# Nanobody Recognition of an Enterobacterales Secretion Protein

The target is a secretion protein from Enterobacterales, possibly a single domain of it, and the binder is a nanobody; residues in both are numbered sequentially along the chains shown.

Target sequence: MQRSLYLTFAALTLTLLTGCQHTAKIPQPPVATQLDQLSALLAGTQFLREHCSRTDIPGQDKLQRTALETAEQRGWNTRVADYQQLPAQTETRFQALLQDNTPENEKCATLNRSTARFIAQASAR

Starting nanobody: QVQLVESGGALVQPGGSLRLSCAASGFTVSTHYMRWYRQAPGKEREWVAGMNAKGARTSYEDSVKGRFTISRDDARNTVYLQMNSLKPEDTAVYYCNVFLSEQYWGQGTQVTVSS

Predicted complex (target, then binder):
């Protein structure tokens, strides 16, 4: 009882100053747009790892977890059935990057810029 | 039905060589991006090598460049990974991979590099 009383007493001194914290919902793009954005990040980072010597980039499983966490932090519902398409859409975009005739060094430069924040998030986790 | 079957994993000494095979059925390897992955105990699966369908261009994870070579035999519908100058850190289960509307993996083949 005594050890529990210390914990409950400390909790009681943090009295209910926390009213309802209502954060305004961030406007949500359509789910198709959400998946387009996430698949572009995932395919771009995969290309950087496999073709641009960015072996410091975490593996695909960690990148996918980071993408879903990022989506949830934006208020997107990743549990809708459409999200099951994310791995397939990612691979389709990756295959398109492979087949694009743009010089590889130019692809690498563009993708390094567009994915930098996402890679930093994946690396910190 | 799509199937990938890896073989050729063994116990070898450091500095040794192995050739892994991935026999594919249900699709044509020459028209798809074929990959090798590996997974060491307690670690995440990591990409090792890839072979593009177009032009058969190859790419490698930095730690295996110059030591590993991905290739394919289109008549046998088989992808290979030639592994030379093996190191203890190459110890892993090696997986062949392809994407055909969904990911397909083989069962894996164990490579152990130990003295």
């Amino acid at each position: 009882m005594q050890r529990s009383l210390y914990l409950t007493f400390a909790a009681l001194t943090l009295t209910l100053l926390t009213g309802c914290q209502h954060t305004a919902k961030i406007p949500q793009p359509p789910v198709a747009t959400q998946l387009d954005q996430l698949s572009a990040l995932l395919a771009g980072t995969q290309f950087l790892r496999e073709h641009c010597s960015r072996t410091d980039i975490p593996g695909q499983d960690k990148l996918q977890r980071t993408a879903l966490e990022t989506a949830e932090q934006r208020g997107w519902n990743t549990r809708v059935a459409d999200y099951q398409q994310l791995p397939a859409q990612t691979e389709t975009r990756f295959q398109a990057l492979l087949q694009d005739n743009t010089p590889e060094n130019e692809k690498c430069a563009t993708l390094n810029r567009s994915t930098a924040r996402f890679i930093a998030q994946a690396s910190a986790r | 039905q799509v199937q990938l079957v890896e073989s050729g994993g063994a116990l070898v000494q450091p500095g040794g060589s192995l050739r892994l095979s991935c026999a594919a059925s249900g699709f044509t390897v020459s028209t798809h991006y074929m990959r090798w992955y590996r997974q060491a105990p307690g670690k995440e699966r990591e990409w090792v090598a890839g072979m593009n369908a177009k032009g058969a261009r190859t790419s490698y994870e930095d730690s295996v460049k110059g030591r590993f070579t991905i290739s394919r035999d289109d008549a046998r519908n088989t992808v290979y990974l030639q592994m030379n100058s093996l190191k203890p850190e190459d110890t892993a289960v090696y997986y062949c991979n392809v994407f055909l509307s969904e990911q397909y993996w083989g069962q894996g083949t164990q490579v152990t590099v130990s003295s």

Every structure and effect described here is the expectation of a structure prediction model, not a measurement, and real binding may differ.

## F99T

This design replaced F99, in the binder's CDR3, with threonine. The swap was computed to be favorable, and T99 was carried forward. F99 had rested against the target's A88 and E91; T99 sat against P87 and E91 instead. A plausible reason is that a small, polar side chain suits the neighborhood of charged E91 better than a large, greasy ring.

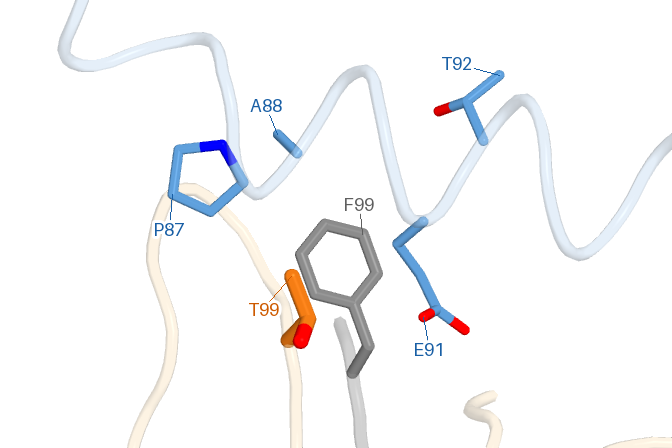
F99T in close-up, with the old side chain gray, the new one orange and target residues P87, A88, E91 and T92 blue. Throughout, dashed lines are the polar contacts of just the one model drawn; the text goes by what most predictions agree on, which may be fewer bonds.

## T99D + Q103D

Two CDR3 positions changed together here, both to aspartate. Predicted binding was far weaker than for the running best, so neither swap was kept. T99 had touched the target's P87 and E91, while Q103 had made only faint contact with Q64 and P87. The model could not place the new design reliably, so its contacts cannot be read. Added negative charge near E91 may have contributed, but the two swaps were not separated.

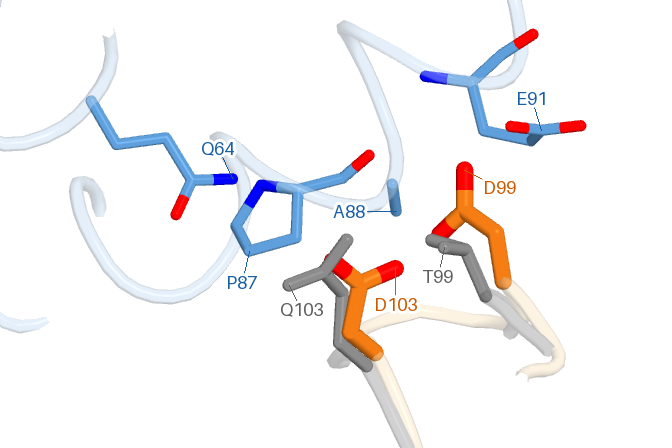
T99D + Q103D laid onto the earlier design's pose, with target residues Q64, P87, A88 and E91.

## Q103R

Here Q103 alone became arginine. Predicted binding was stronger, and R103 joined T99 in the running best. In place of glutamine's faint contacts with the target's Q64 and P87, arginine formed a salt bridge with D61. The likely gain is one of charge: a positive side chain now met a negative one.

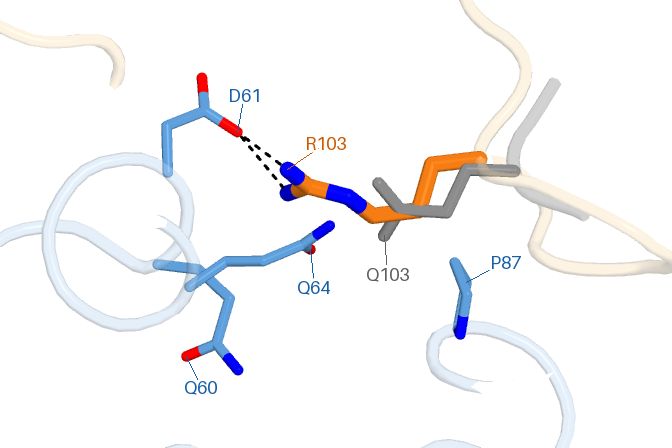
Q103R in close-up, with target residues Q60, D61, Q64 and P87.

## R57E + R103G

This design put glutamate at position 57 in CDR2 and glycine at position 103 in CDR3. The pair was computed to be highly unfavorable, and both arginines stayed. R57 had formed a salt bridge with the target's E104, hydrogen-bonded to the backbone of L98 and lain against that residue, despite having positively charged K107 nearby. R103 had paired with D61. The variant had no trustworthy pose. Losing two positive charges opposite acidic residues probably hurt, though the share of each swap is unknown.

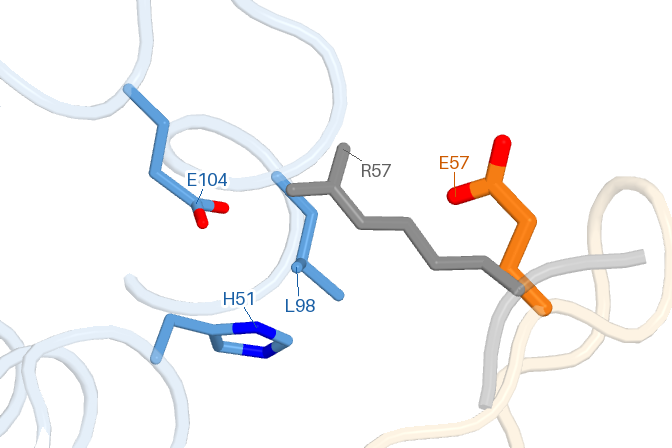
R57E laid onto the earlier design's pose, with target residues H51, L98 and E104.

## R35Y

R35, in CDR1, was exchanged for tyrosine. Predicted binding was much weaker, and the swap was dropped. R35 had formed salt bridges with both E50 and E91 of the target and had also lain against E50. No dependable placement emerged for Y35. Tyrosine has no positive charge to offer these two acids, which probably explains much of the loss.

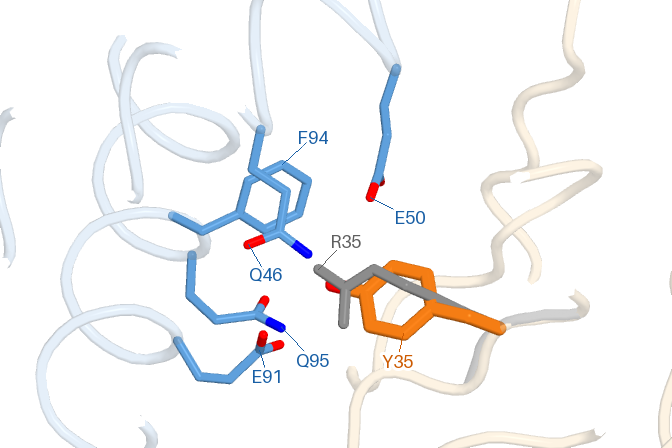
R35Y laid onto the earlier design's pose, with target residues Q46, E50, E91, F94 and Q95.

## Y33S + R35K

Two CDR1 residues changed at once: Y33 to serine and R35 to lysine. The combination was computed to be strongly unfavorable, leaving the running best as it was. Y33 had hydrogen-bonded to the target's E50 and covered F94, Q95 and L98, while R35 had bridged E50 and E91. The new pose was too uncertain to interpret. Lysine keeps the positive charge, so charge loss cannot be the reason; serine's lack of an aromatic ring may be, but the swaps were not tested apart.

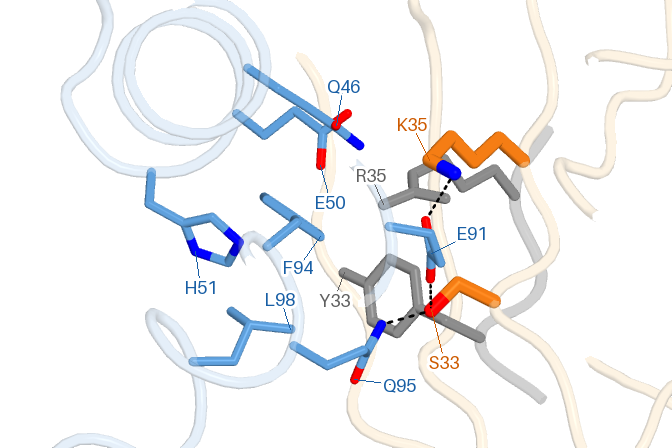
Y33S + R35K in close-up, with target residues Q46, E50, H51, E91, F94, Q95 and L98.

## R57L

In this design, leucine alone replaced R57 in CDR2. Predicted binding fell sharply, and R57 was retained. The arginine had held the target's E104 through a salt bridge and L98 through a backbone hydrogen bond and side-chain contact. Leucine can offer no charge to E104, but with no reliable pose for the variant, the size of the drop remains only partly explained.

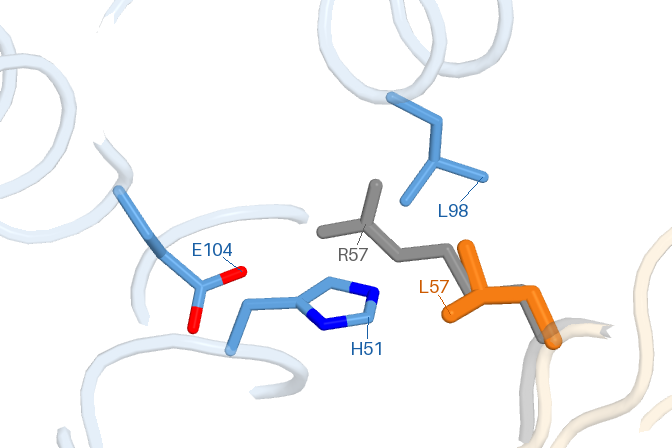
R57L laid onto the earlier design's pose, with target residues H51, L98 and E104.

## S59D + S101I

Serine was replaced at two separate sites, by aspartate at 59 in CDR2 and by isoleucine at 101 in CDR3. The pair was computed to be very unfavorable and was not kept. Both serines had made only slight contacts, S59 with the target's E50 and H51, S101 with Q84, P87 and A88. The model gave no dependable pose. Aspartate would bring negative charge near E50, a possible cause, but isoleucine's part cannot be excluded.

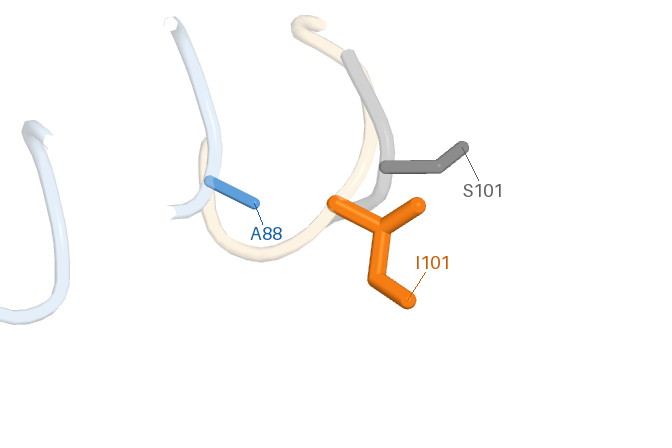
S101I laid onto the earlier design's pose, with target residue A88.

## Y33R + T99F

This design placed arginine at 33 in CDR1 and phenylalanine, the starting residue, back at 99 in CDR3. Predicted binding was much weaker than for the running best, and both changes were discarded. R33 gained a salt bridge with the target's E50 and still touched F94, but lost Y33's contacts with Q95 and L98. F99 touched P87, A88 and E91. Elsewhere, S59 gained a hydrogen bond to the backbone of E50, while R103 lost its salt bridge with D61 and R57 its hydrogen bond to the backbone of L98. Those losses may matter, but the result belongs to the pair.

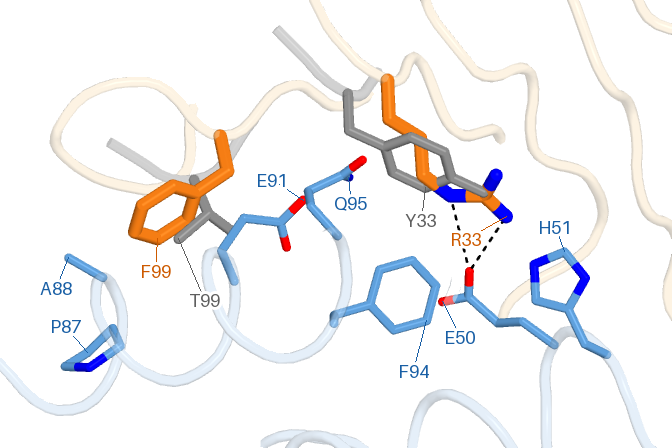
Y33R + T99F in close-up, with target residues E50, H51, P87, A88, E91, F94 and Q95.

## Y33H + S101N

Histidine replaced Y33 in CDR1, and asparagine replaced S101 in CDR3. Together they were computed to be favorable, and both were carried forward. H33 kept the hydrogen bond to the target's E50 and the contact with F94, but gave up those with Q95 and L98. N101 touched Q84, P87 and A88 as lightly as serine had. The contacts therefore do not explain the gain, nor show which swap produced it.

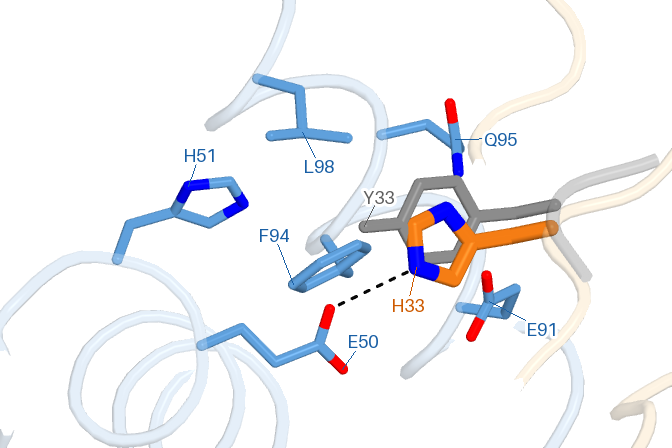
Y33H in close-up, with target residues E50, H51, E91, F94, Q95 and L98.

## R57A

R57 was tested again, this time as alanine. Predicted binding was essentially unchanged, so the running best kept its arginine. R57 had formed a salt bridge with the target's E104; A57 had no steady contact at all. That bridge thus seems to add little in this background. Why leucine fared so much worse in the earlier one is not clear from the contacts.

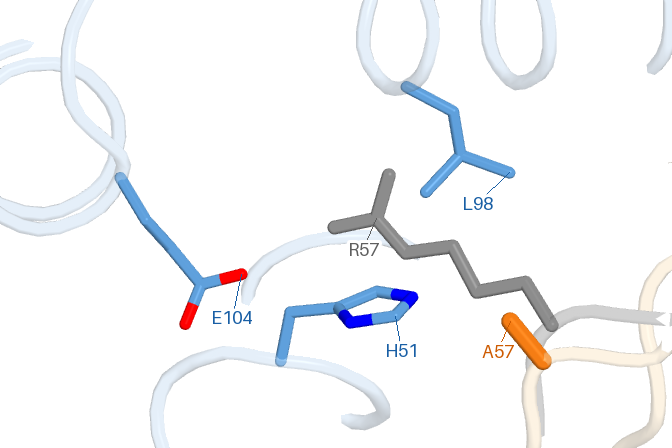
R57A in close-up, with target residues H51, L98 and E104.

## L100R + E102R

Two CDR3 residues, L100 and E102, both became arginine. The design came out level with the running best, and neither swap was adopted. Position 100 still made slight contact with the target's A88, and position 102 with P87. H33 exchanged its hydrogen bond to E50 for one to Q95. With so little contact at either site, a small effect is unsurprising.

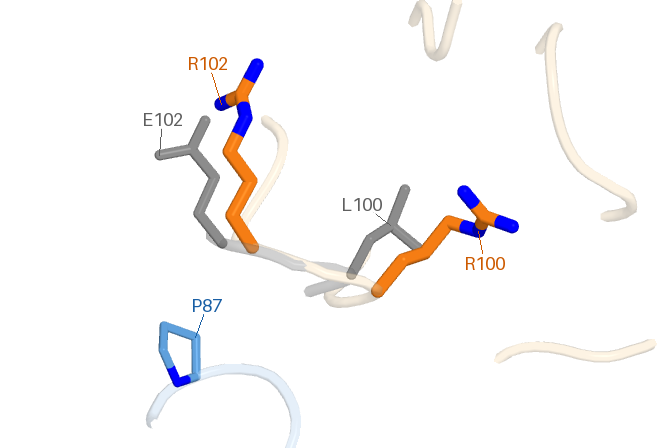
L100R + E102R in close-up, with target residue P87.

## R35S

Serine took the place of R35 in CDR1. Predicted binding was far weaker, and the arginine stayed. It had bridged both E50 and E91 on the target; serine is small and uncharged, so it could not replace those attractions. The variant's own pose was not reliable enough to describe.

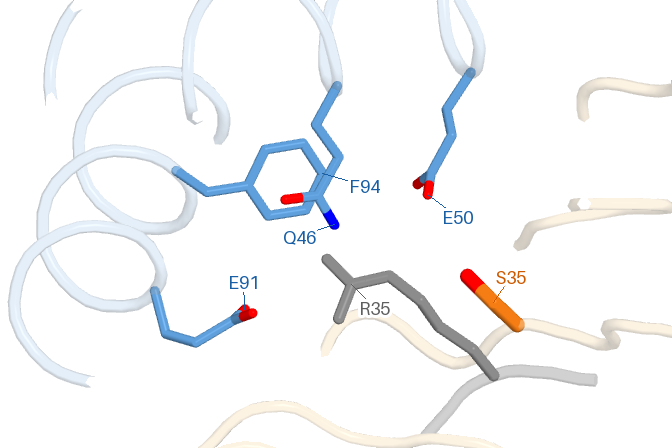
R35S in close-up, with target residues Q46, E50, E91 and F94.

## R35M + R57Y

Methionine replaced R35 in CDR1 while tyrosine replaced R57 in CDR2. This pair was computed to be severely unfavorable, and both arginines remained. R35 had been paired with the target's E50 and E91, and R57 with E104. No settled pose was found. Methionine's lack of charge opposite two acids is a likely contributor, though tyrosine's effect was not isolated.

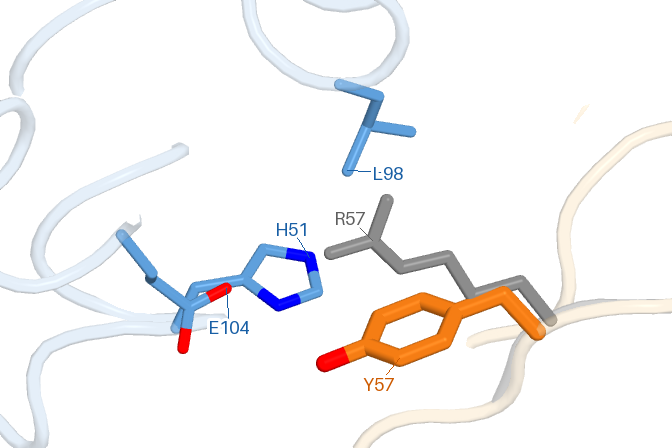
R57Y laid onto the earlier design's pose, with target residues H51, L98 and E104.

## N52Y + E102R

Tyrosine replaced N52 in CDR2, and arginine replaced E102 in CDR3. Predicted binding was stronger, and both swaps entered the running best. N52 had hydrogen-bonded to the target's Q95 and touched L98; Y52 hydrogen-bonded to E50 and lay against H51, F94 and L98. H33 shifted its hydrogen bond from E50 to Q95 and gained contacts with Q95 and E91. R45 lost its salt bridge with D61, and E61 its contact with T55. Tyrosine's larger aromatic surface probably helped, since R102 still only grazed P87, but the two swaps were not separated.

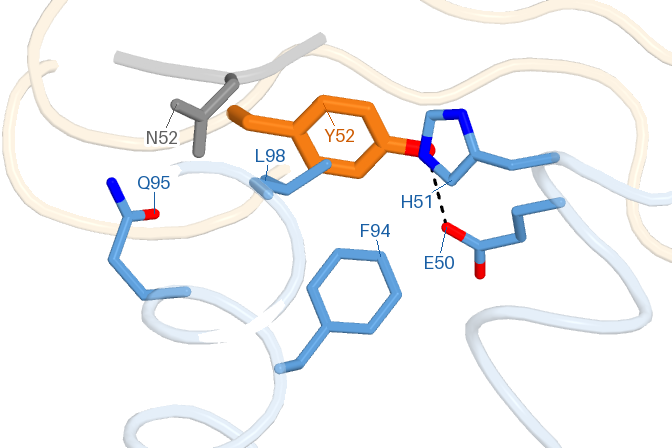
N52Y in close-up, with target residues E50, H51, F94, Q95 and L98.

## R103D

Aspartate replaced R103 in CDR3. Predicted binding was weaker, and R103 was kept. The arginine had rested against the target's Q60 and formed a salt bridge with D61; D103 hydrogen-bonded to Q64 instead. R45 regained a salt bridge with D61, but R57 lost its own with E104, and H33 its contact with F94. The likeliest reason is charge, as aspartate cannot pair with acidic D61.

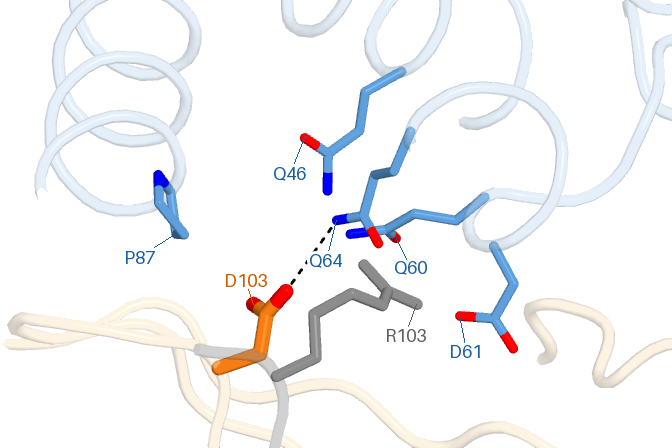
R103D in close-up, with target residues Q46, Q60, D61, Q64 and P87.

## The Overall Best Design

The best design was the one carrying F99T + Q103R + Y33H + S101N + N52Y + E102R, with predicted binding much stronger than the starting nanobody's.

Final nanobody: QVQLVESGGALVQPGGSLRLSCAASGFTVSTHHMRWYRQAPGKEREWVAGMYAKGARTSYEDSVKGRFTISRDDARNTVYLQMNSLKPEDTAVYYCNVTLNRRYWGQGTQVTVSS

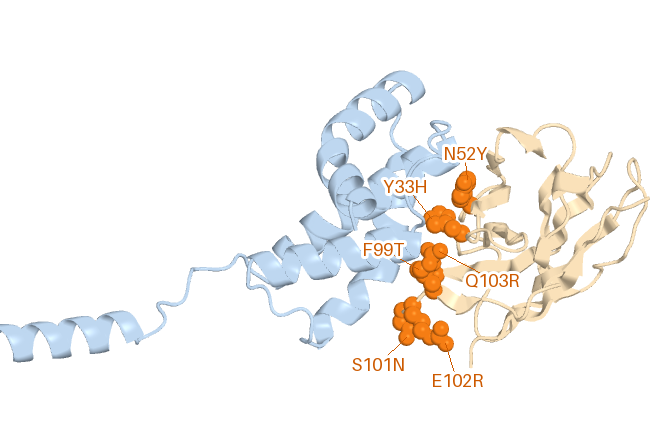
The whole final complex, with the target pale blue, the binder pale orange and the side chains that differ from the start shown as orange spheres.

## What This Target Wants from a Binder

The predictions favor positive charge facing the target's acidic patches. Arginine at 35, opposite E50 and E91, is the clearest requirement: tyrosine and serine each failed alone, and lysine and methionine failed in combinations. Arginine at 103, near D61, is also favored over glutamine and aspartate.

Around F94 and L98, an aromatic side chain that can also hydrogen-bond looks suitable: histidine at 33 and tyrosine at 52, though each arrived with a partner swap. At 99, small, polar threonine is preferred to phenylalanine.

Position 57 is less settled. Arginine reaches E104, yet alanine did about as well, while leucine did much worse in an earlier background. Positions 100 and 102 appear tolerant of arginine.

What to avoid, on these predictions, is uncharged replacements at 35 and negative charge at 103. Acidic residues at 57, 59 and 99 also look risky, although each was tested only alongside another swap.